# Mutational analysis of a nanobody designed against a Jonesia acetyltransferase

The starting design was a nanobody (VHH) modelled against a strand-and-loop surface of a GCN5-related N-acetyltransferase from Jonesia. All structures and binding effects described here were computed, and none was measured in a laboratory. Numbering is sequential along each chain and follows no antibody scheme.

Target: MEGMADVSGDVDVVQVAEMNRFEAWMPDGSVAGFLEYRLEGQGLFQKVLVMPHTVVNPQYEGRGVGSALVREALSWARKIGAQVDPQCSFVAAYLRRHPVYSDVWDGAGSASE

Starting design: QVQLVETGGGSVQAGDSLTLSCAASERNSDINSVGWYRQVPGKEREPVAALNLRNGKPNYADSVEGRFTISRDNAKNTMYLRMSSLKPEDTAVYYCAALVKLPGRSFVYYWGQGTQVTVSS

Co-folded model of the target and the binder:
Amino acid sequence: MEGMADVSGDVDVVQVAEMNRFEAWMPDGSVAGFLEYRLEGQGLFQKVLVMPHTVVNPQYEGRGVGSALVREALSWARKIGAQVDPQCSFVAAYLRRHPVYSDVWDGAGSASE
Amino acid sequence: QVQLVETGGGSVQAGDSLTLSCAASERNSDINSVGWYRQVPGKEREPVAALNLRNGKPNYADSVEGRFTISRDNAKNTMYLRMSSLKPEDTAVYYCAALVKLPGRSFVYYWGQGTQVTVSS
């Protein structure tokens, strides 16, 4: 069985702030997936980027779209000084595989829901 | 439910120091941050100081940085705000607040009832 090609290099991940999500746009203009979020921690409280859902169009599953979405969300968490709460199992698994993100995620408690 | 109780408010003169305390009713809640807000009648509550409970890092409003210190005593489940070099502009009702992650994935803010601080010139 031949493996499916990784298309993450072809997606354009765009933050759609009015919908509180990142979207993965293909070169043909179609949306391959999205990652929903919300921010908690008003004022001087530590910001928390809560990520409850990652949805990838079935035809793009296993081809790197979800990982591209997560990388952009984590890049944004770093930029805004947020800690992450990966309520979505895909995001939690990604973080476990990539310990370089220990600056925004300590691994305790959030994924065990 | 977390209940927060502030104590330590009072009337002092400009330049004096005062320490506020905030005791929490439950210890084992998943508390993300604790902090202090203040409110002058007719104005919105404004943040004063916060403490990140994961790493112990404090944050301060510009107007109080260098004069106020937030700290905690884990054994007593109590947070403190030491206010030094007080000014009449610091006169307000001070509220203790906590951001808590509930078992249902929700984040909820809990507030105390407030304690009055009055600074006379």
């Amino acid at each position: 069985m031949e493996g499916m090609a990784d298309v993450s290099g072809d997606v354009d991940v765009v933050q759609v702030a009015e919908m509180n999500r990142f979207e993965a746009w293909m070169p043909d203009g179609s949306v391959a997936g999205f990652l929903e979020y919300r921010l908690e921690g008003q004022g001087l409280f530590q910001k928390v980027l809560v990520m409850p859902h990652t949805v990838v169009n079935p035809q793009y599953e296993g081809r790197g779209v979800g990982s591209a979405l997560v990388r952009e969300a984590l890049s944004w968490a770093r930029k805004i000084g947020a800690q992450v709460d990966p309520q979505c199992s895909f995001v939690a698994a990604y973080l476990r595989r990539h310990p370089v993100y220990s600056d925004v995620w300590d691994g305790a408690g959030s994924a065990s829901e | 439910q977390v209940q927060l109780v502030e104590t330590g408010g009072g009337s002092v003169q400009a330049g004096d120091s005062l320490t506020l305390s905030c005791a929490a009713s439950e210890r084992n809640s998943d508390i993300n941050s604790v902090g202090w807000y203040r409110q002058v009648p007719g104005k919105e509550r404004e943040p004063v100081a916060a403490l990140n409970l994961r790493n112990g890092k404090p944050n301060y409003a510009d107007s109080v940085e260098g004069r106020f210190t937030i700290s905690r005593d884990n054994a007593k489940n109590t947070m403190y705000l030491r206010m030094s070099s007080l000014k009449p502009e610091d006169t307000a009702v001070y509220y203790c607040a906590a951001l808590v992650k509930l078992p249902g994935r929700s984040f909820v803010y809990y507030w105390g009832q407030g304690t009055q601080v009055t600074v006379s010139s």

The nanobody enclosed a target loop, surrounding its F45 with S33, Y37, A50, A97, L99 and Y109, while P47, A50 and N59 met target L44. In CDR3, F107 lay across target E40, V48, V50 and D85. Salt bridges joined binder R54, K101 and R105 to target D106, D85 and E113, respectively. Each variant was made from, and compared with, the best design at that point, called the current lead.

1. S33A with L102W was predicted to be strongly deleterious. In CDR1, S33 had touched target F45 and hydrogen-bonded to the target Q46 backbone, whereas L102 in CDR3 had no stable partner. The variant could not be placed reliably. Removing the serine hydroxyl or adding a bulky indole could have been responsible.

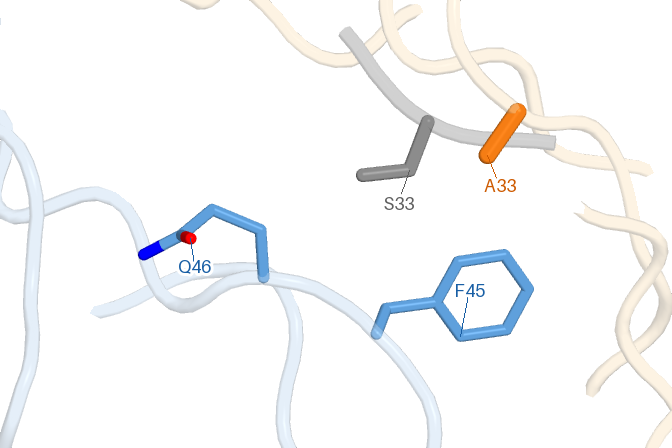
S33A beside target F45 and Q46, with the old side chain gray, the new one orange and target residues blue. Here and below, any dashes link polar atoms that lie close in one sampled model; a bond that most other predictions lack is treated as absent in the text.

2. G35N with G104H made binding much less likely, by the model. G35 in CDR1 had only grazed target F45, and G104 in CDR3 had no lasting contact. No dependable binding mode emerged. A side chain at 35 may have crowded F45, although replacing either glycine could also have strained the backbone.

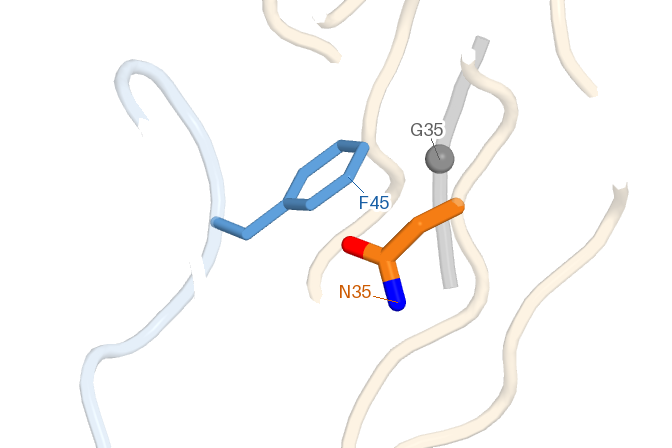
G35N near target F45.

3. N52Y with L99F was computed to be favorable and became the current lead. In CDR3, L99 had touched only target F45, but F99 also reached E40, G41 and V48. In CDR2, Y52 exchanged a hydrogen bond to target Q46 for one to the L44 backbone and lay against F45 and Q46. The larger rings plausibly filled the space around the target loop better, outweighing loss of the salt bridge between binder R105 and target E113.

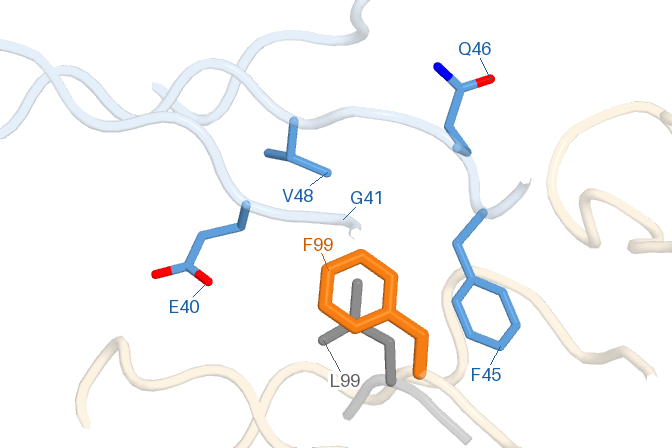
L99F among target E40, G41, F45, Q46 and V48.

4. F99Y with Y109F was predicted to be highly damaging. Y99 gained a hydrogen bond to the target G41 backbone but lost target V48. F109 still lay against target Q42 and F45 but, lacking a hydroxyl, no longer bonded to the G41 and Q42 backbone. Binder R105 also lost its bond to target R38 and its packing on Q87. The two CDR3 hydroxyls did not appear interchangeable.

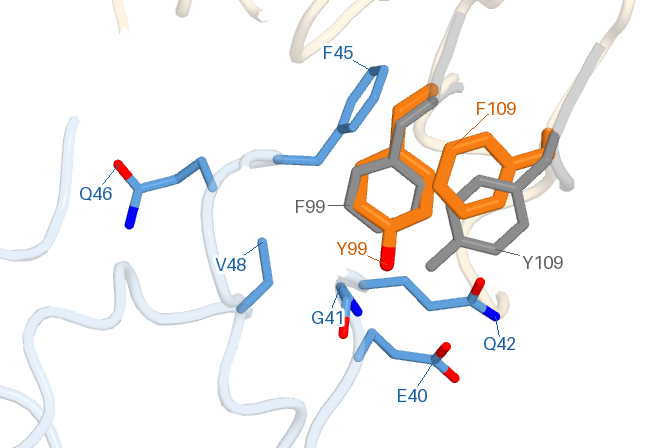
F99Y and Y109F with target E40, G41, Q42, F45, Q46 and V48.

5. A50M with R105Y was computed to be very unfavorable. A50 in CDR2 had fitted against target L44 and F45, and the R105 backbone had bonded to target R38 and Q87. The predicted placement became uncertain. Methionine may have been too long for the space at 50, though the tyrosine could also have disturbed CDR3.

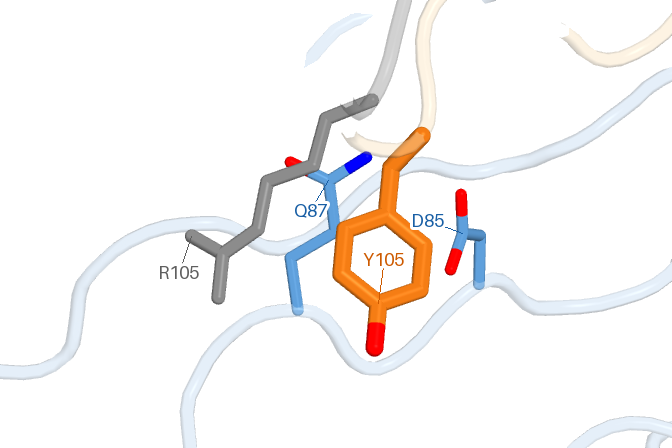
R105Y laid onto the earlier design's pose, near target D85 and Q87.

6. S33D with F107Y was predicted to be beneficial, and both mutations were carried forward. Y107 kept the ring contacts with target E40, V48 and V50 while also packing against and hydrogen-bonding to target D85. Tyrosine suits such a patch, where valines adjoin a carboxylate. D33 preserved the serine's interactions and added packing against target Q46, so either mutation may have contributed.

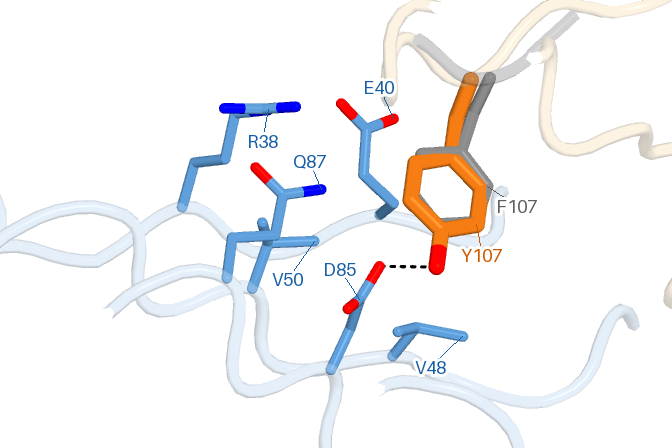
F107Y with target R38, E40, V48, V50, D85 and Q87.

7. P103Y with Y107N was much less likely to bind, by the model. No reliable complex was obtained. Asparagine was probably too small and polar to replace the ring over target V48 and V50. P103 had made no stable contact, but its removal may have loosened CDR3.

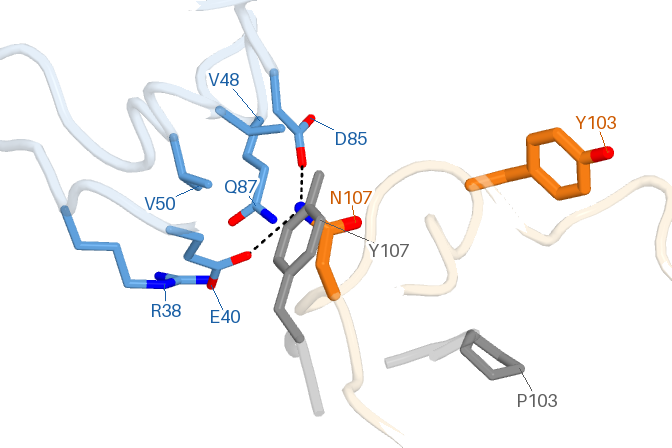
Y107N and P103Y near target R38, E40, V48, V50, D85 and Q87.

8. F99Y with Y107F was predicted to be severely deleterious. The variant had no well-defined placement. It removed the hydroxyl that bonded to target D85 and introduced one near target V48. Because earlier leads had accommodated F107, suspicion fell more on Y99, although neither mutation was tested alone.

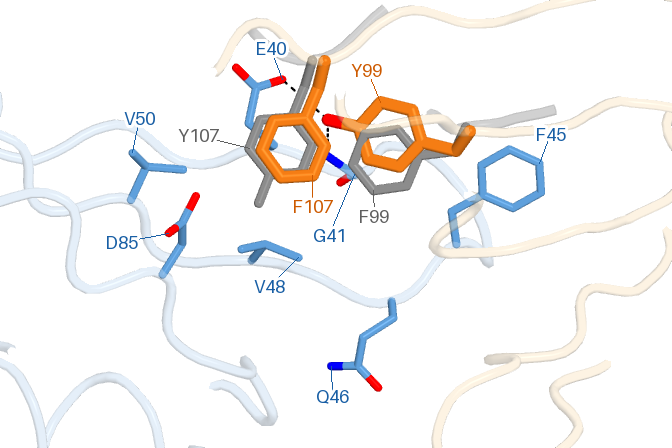
F99Y and Y107F with target E40, G41, F45, Q46, V48, V50 and D85.

9. G35R with N59Q was computed to be strongly unfavorable. N59 in CDR2 had rested on target L44 and bonded to its backbone, a geometry that the longer glutamine might not reproduce. Arginine at 35 introduced bulk and charge beside target F45. The model could not settle on a complex.

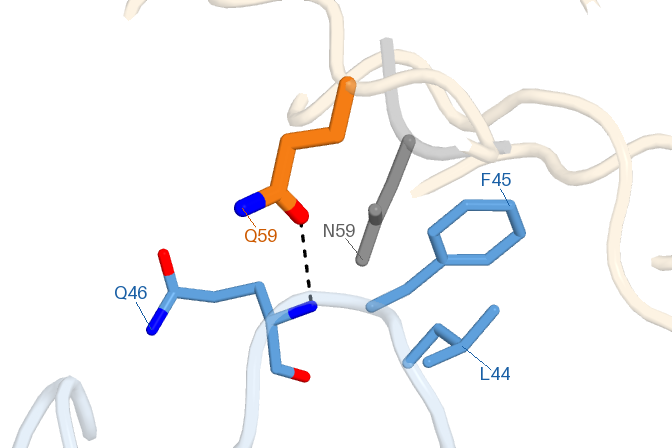
N59Q near target L44, F45 and Q46.

10. A50D with F99S was predicted to be very damaging. Both original residues had offered nonpolar surface to target F45, with A50 also meeting L44 and F99 reaching V48. Placement was again unreliable, plausibly because aspartate put a charge against hydrophobic residues while serine left the ring's space empty.

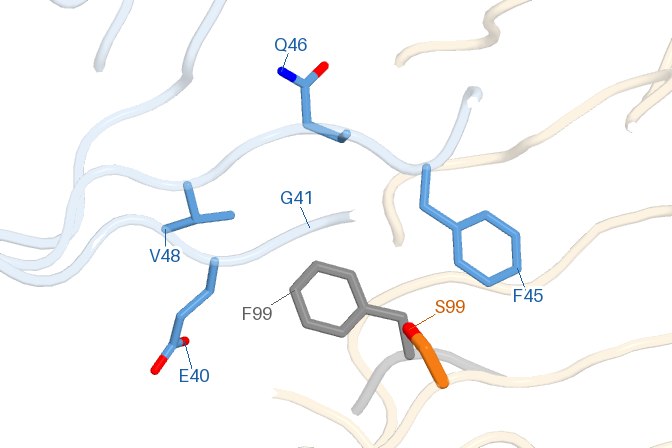
F99S among target E40, G41, F45, Q46 and V48.

11. Y52R with F99Y made binding far less likely, by the model. In this lead, Y52 lay against target Q46 and Q83, and R52 kept both while adding a hydrogen bond to Q83. Y99 again bonded to the target G41 backbone and left V48. Binder Y107 also lost target V48, D33 lost its packing on Q46, and P47 lost G43. The new hydrogen bonds apparently did not compensate for the poorer packing.

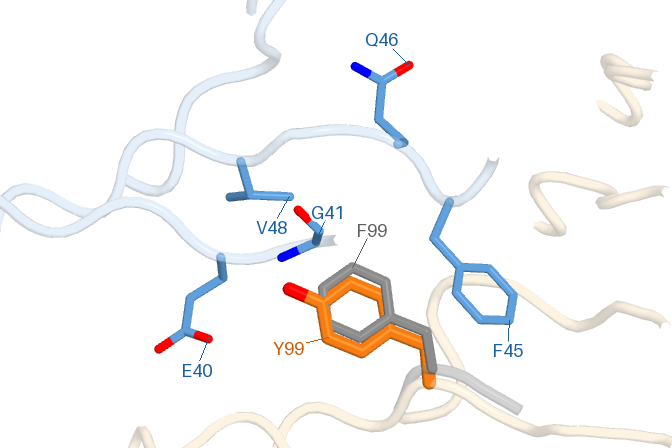
F99Y with target E40, G41, F45, Q46 and V48.

12. P103D with Y107E was computed to be highly unfavorable. No trustworthy binding mode was found. Glutamate removed the ring covering target V48 and V50 and placed a negative charge near target E40 and D85, where repulsion would be expected. Aspartate at 103 added further negative charge to CDR3.

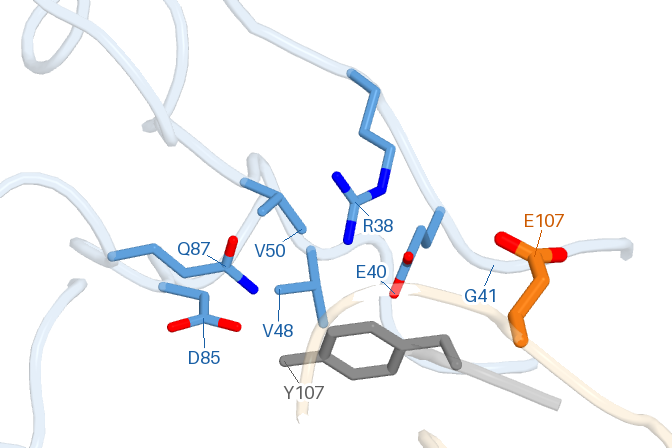
Y107E near target R38, E40, G41, V48, V50, D85 and Q87.

13. Y52S with L102D was predicted to be deleterious. Serine did not maintain the contacts of Y52 with target Q46 and Q83, and binder R54 stopped packing against target D106. Position 102 had no stable partner before or after. Lost CDR2 contact was the visible explanation, although an effect of the added charge could not be excluded.

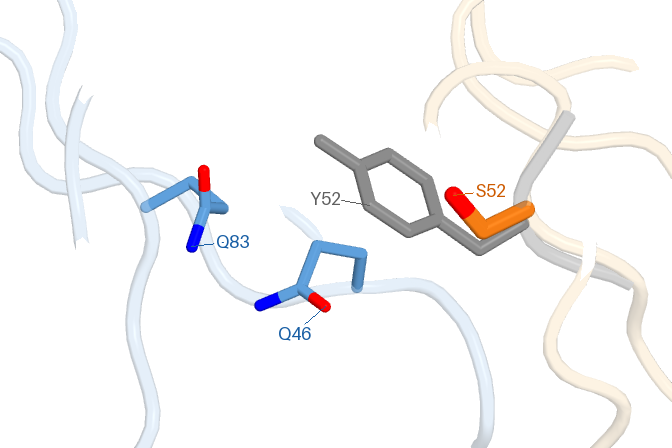
Y52S near target Q46 and Q83.

14. Y52N with S106T was predicted to be roughly neutral, and the current lead was retained. N52 replaced the tyrosine's packing with a hydrogen bond to target Q46. In CDR3, T106 lost the serine's marginal contact with target R38, and binder R54 again lost its packing on target D106. An amide able to reach Q46 thus seemed an adequate substitute for the ring.

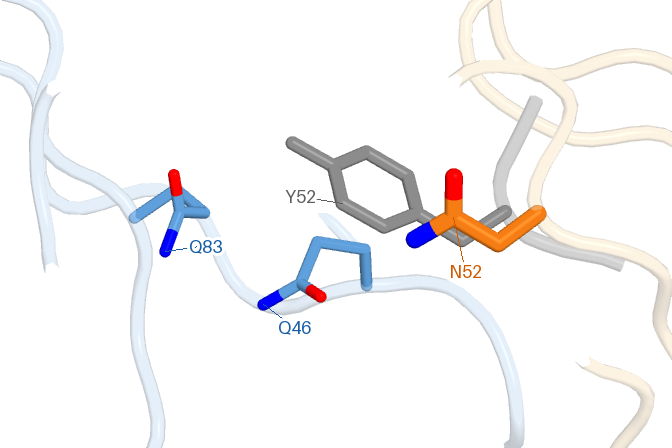
Y52N near target Q46 and Q83.

15. N59S with K101E was much less likely to bind, by the model. The variant could not be positioned with confidence. K101 in CDR3 had formed a salt bridge with target D85, which glutamate would be expected to repel. Serine at 59 may also have been too short to bond to the target L44 backbone.

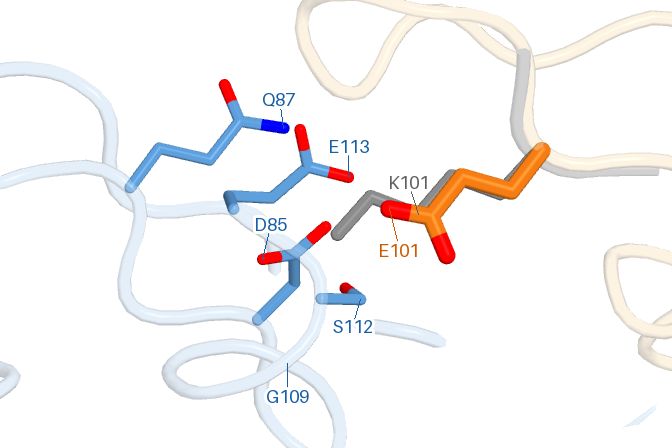
K101E laid onto the earlier design's pose, near target D85, Q87, G109, S112 and E113.

16. N32R with R105G was predicted to be advantageous and became the current lead. G105 gave up packing on target Q87 but kept the backbone hydrogen bonds to R38 and Q87, suggesting that the arginine side chain was dispensable. R32 in CDR1 only brushed target V48. Binder Y52 moved from target Q83 back to F45 and the L44 backbone, R54 gained Q83 but lost its salt bridge to D106, and D33 lost its packing on Q46. These mixed changes did not clearly explain the gain.

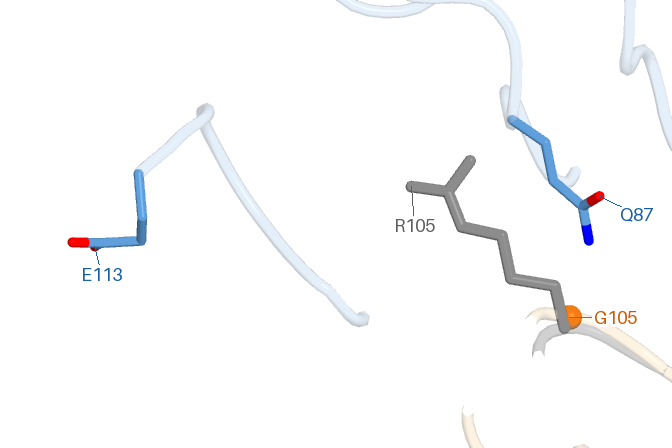
R105G near target Q87 and E113.

17. G35T with Y109Q was computed to be strongly unfavorable. Q109 lost the tyrosine's bonds to the target G41 and Q42 backbone and its packing on Q42 and F45, and both new residues only grazed target L44. The nanobody shifted, so that target F45 left binder D33 and Y37 for P47 and N59. D33 also lost its bond to target Q46, though R54 regained its salt bridge. Together, the mutations appeared to unseat F45.

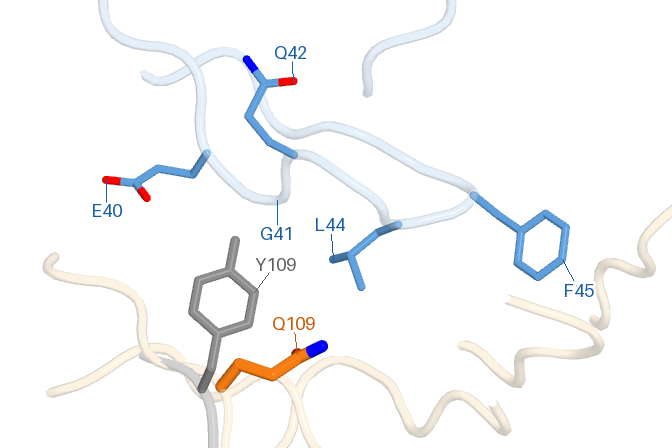
Y109Q with target E40, G41, Q42, L44 and F45.

18. G35P with Y52R was predicted to be highly damaging. P35 packed against target F45, but binder D33, R52 and A97 no longer did, and P47 lost target G43. R52 bonded to target Q46 in place of the L44 backbone. Filling the space at 35 may have pushed F45 away from its other partners.

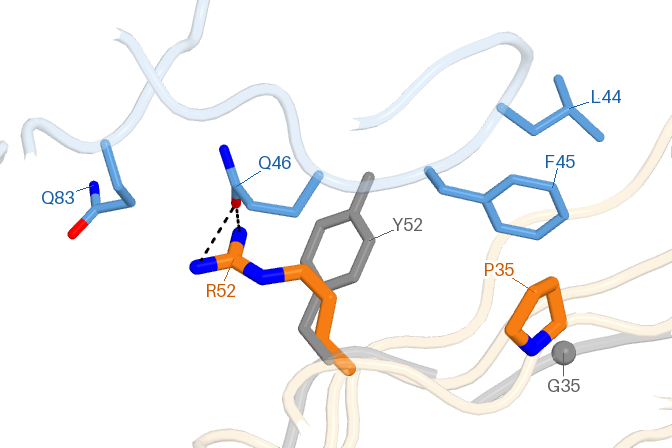
Y52R and G35P with target L44, F45, Q46 and Q83.

19. Y52N with F99Y was less likely to bind, by the model. N52 kept only a faint contact with target Q46, and Y99 once more traded target V48 for a bond to the G41 backbone. Binder Y109 lost its own bond to G41, suggesting competition between the hydroxyls, while R54 exchanged target Q83 for the D106 salt bridge. Y52N had been tolerated in variant 14, which pointed toward F99Y, although the lead had since changed.

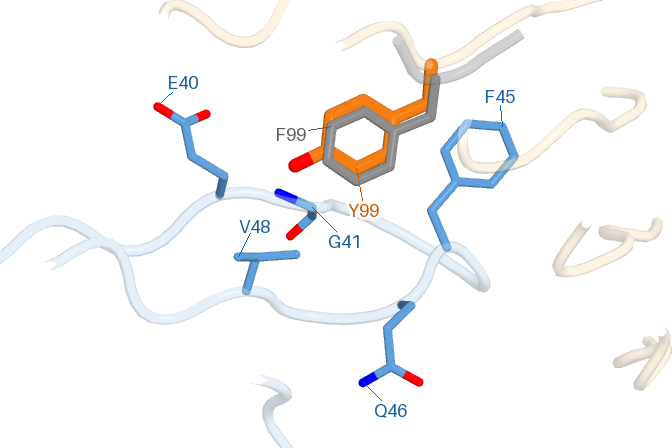
F99Y beside target E40, G41, F45, Q46 and V48.

The best design overall was variant 16, which carried N32R, S33D, N52Y, L99F, R105G and F107Y. Its interface was modelled with confidence, and it was predicted to be much more likely to bind than the starting design.

Final design: QVQLVETGGGSVQAGDSLTLSCAASERNSDIRDVGWYRQVPGKEREPVAALYLRNGKPNYADSVEGRFTISRDNAKNTMYLRMSSLKPEDTAVYYCAAFVKLPGGSYVYYWGQGTQVTVSS

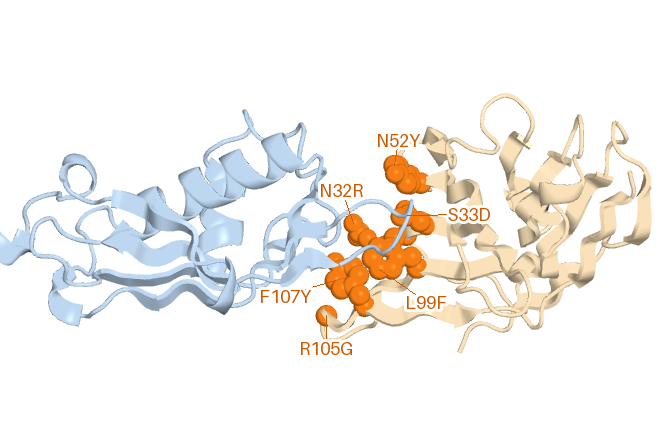
The final complex, with the target pale blue, the binder pale orange and side chains that differ from the start shown as orange spheres.

Because mutations came in pairs, preferences at single positions remained inferences. Chiefly, the predictions favored a close-fitting pocket for target L44 and F45, lined by binder Y37, P47, A97 and F99, with G35 and A50 kept small. They favored polar groups at its rim that could bond to the target backbone: aspartate or serine at 33, asparagine at 59 and tyrosine at 109. Tyrosine suited position 52, where asparagine could be tolerated. On the adjoining target strands, they favored Y107 over V48 and V50, with its hydroxyl and K101 both engaging D85. At 105, glycine sufficed for backbone bonds to target R38 and Q87.

The predictions disfavored every variant with a side chain at 35, a larger residue at 50, arginine at 52, tyrosine or serine at 99, or no aromatic ring at 107 or 109. They also argued against acidic residues at 101 and 107, facing target D85, and against gaining a hydrogen bond at the cost of packing around target F45 and V48.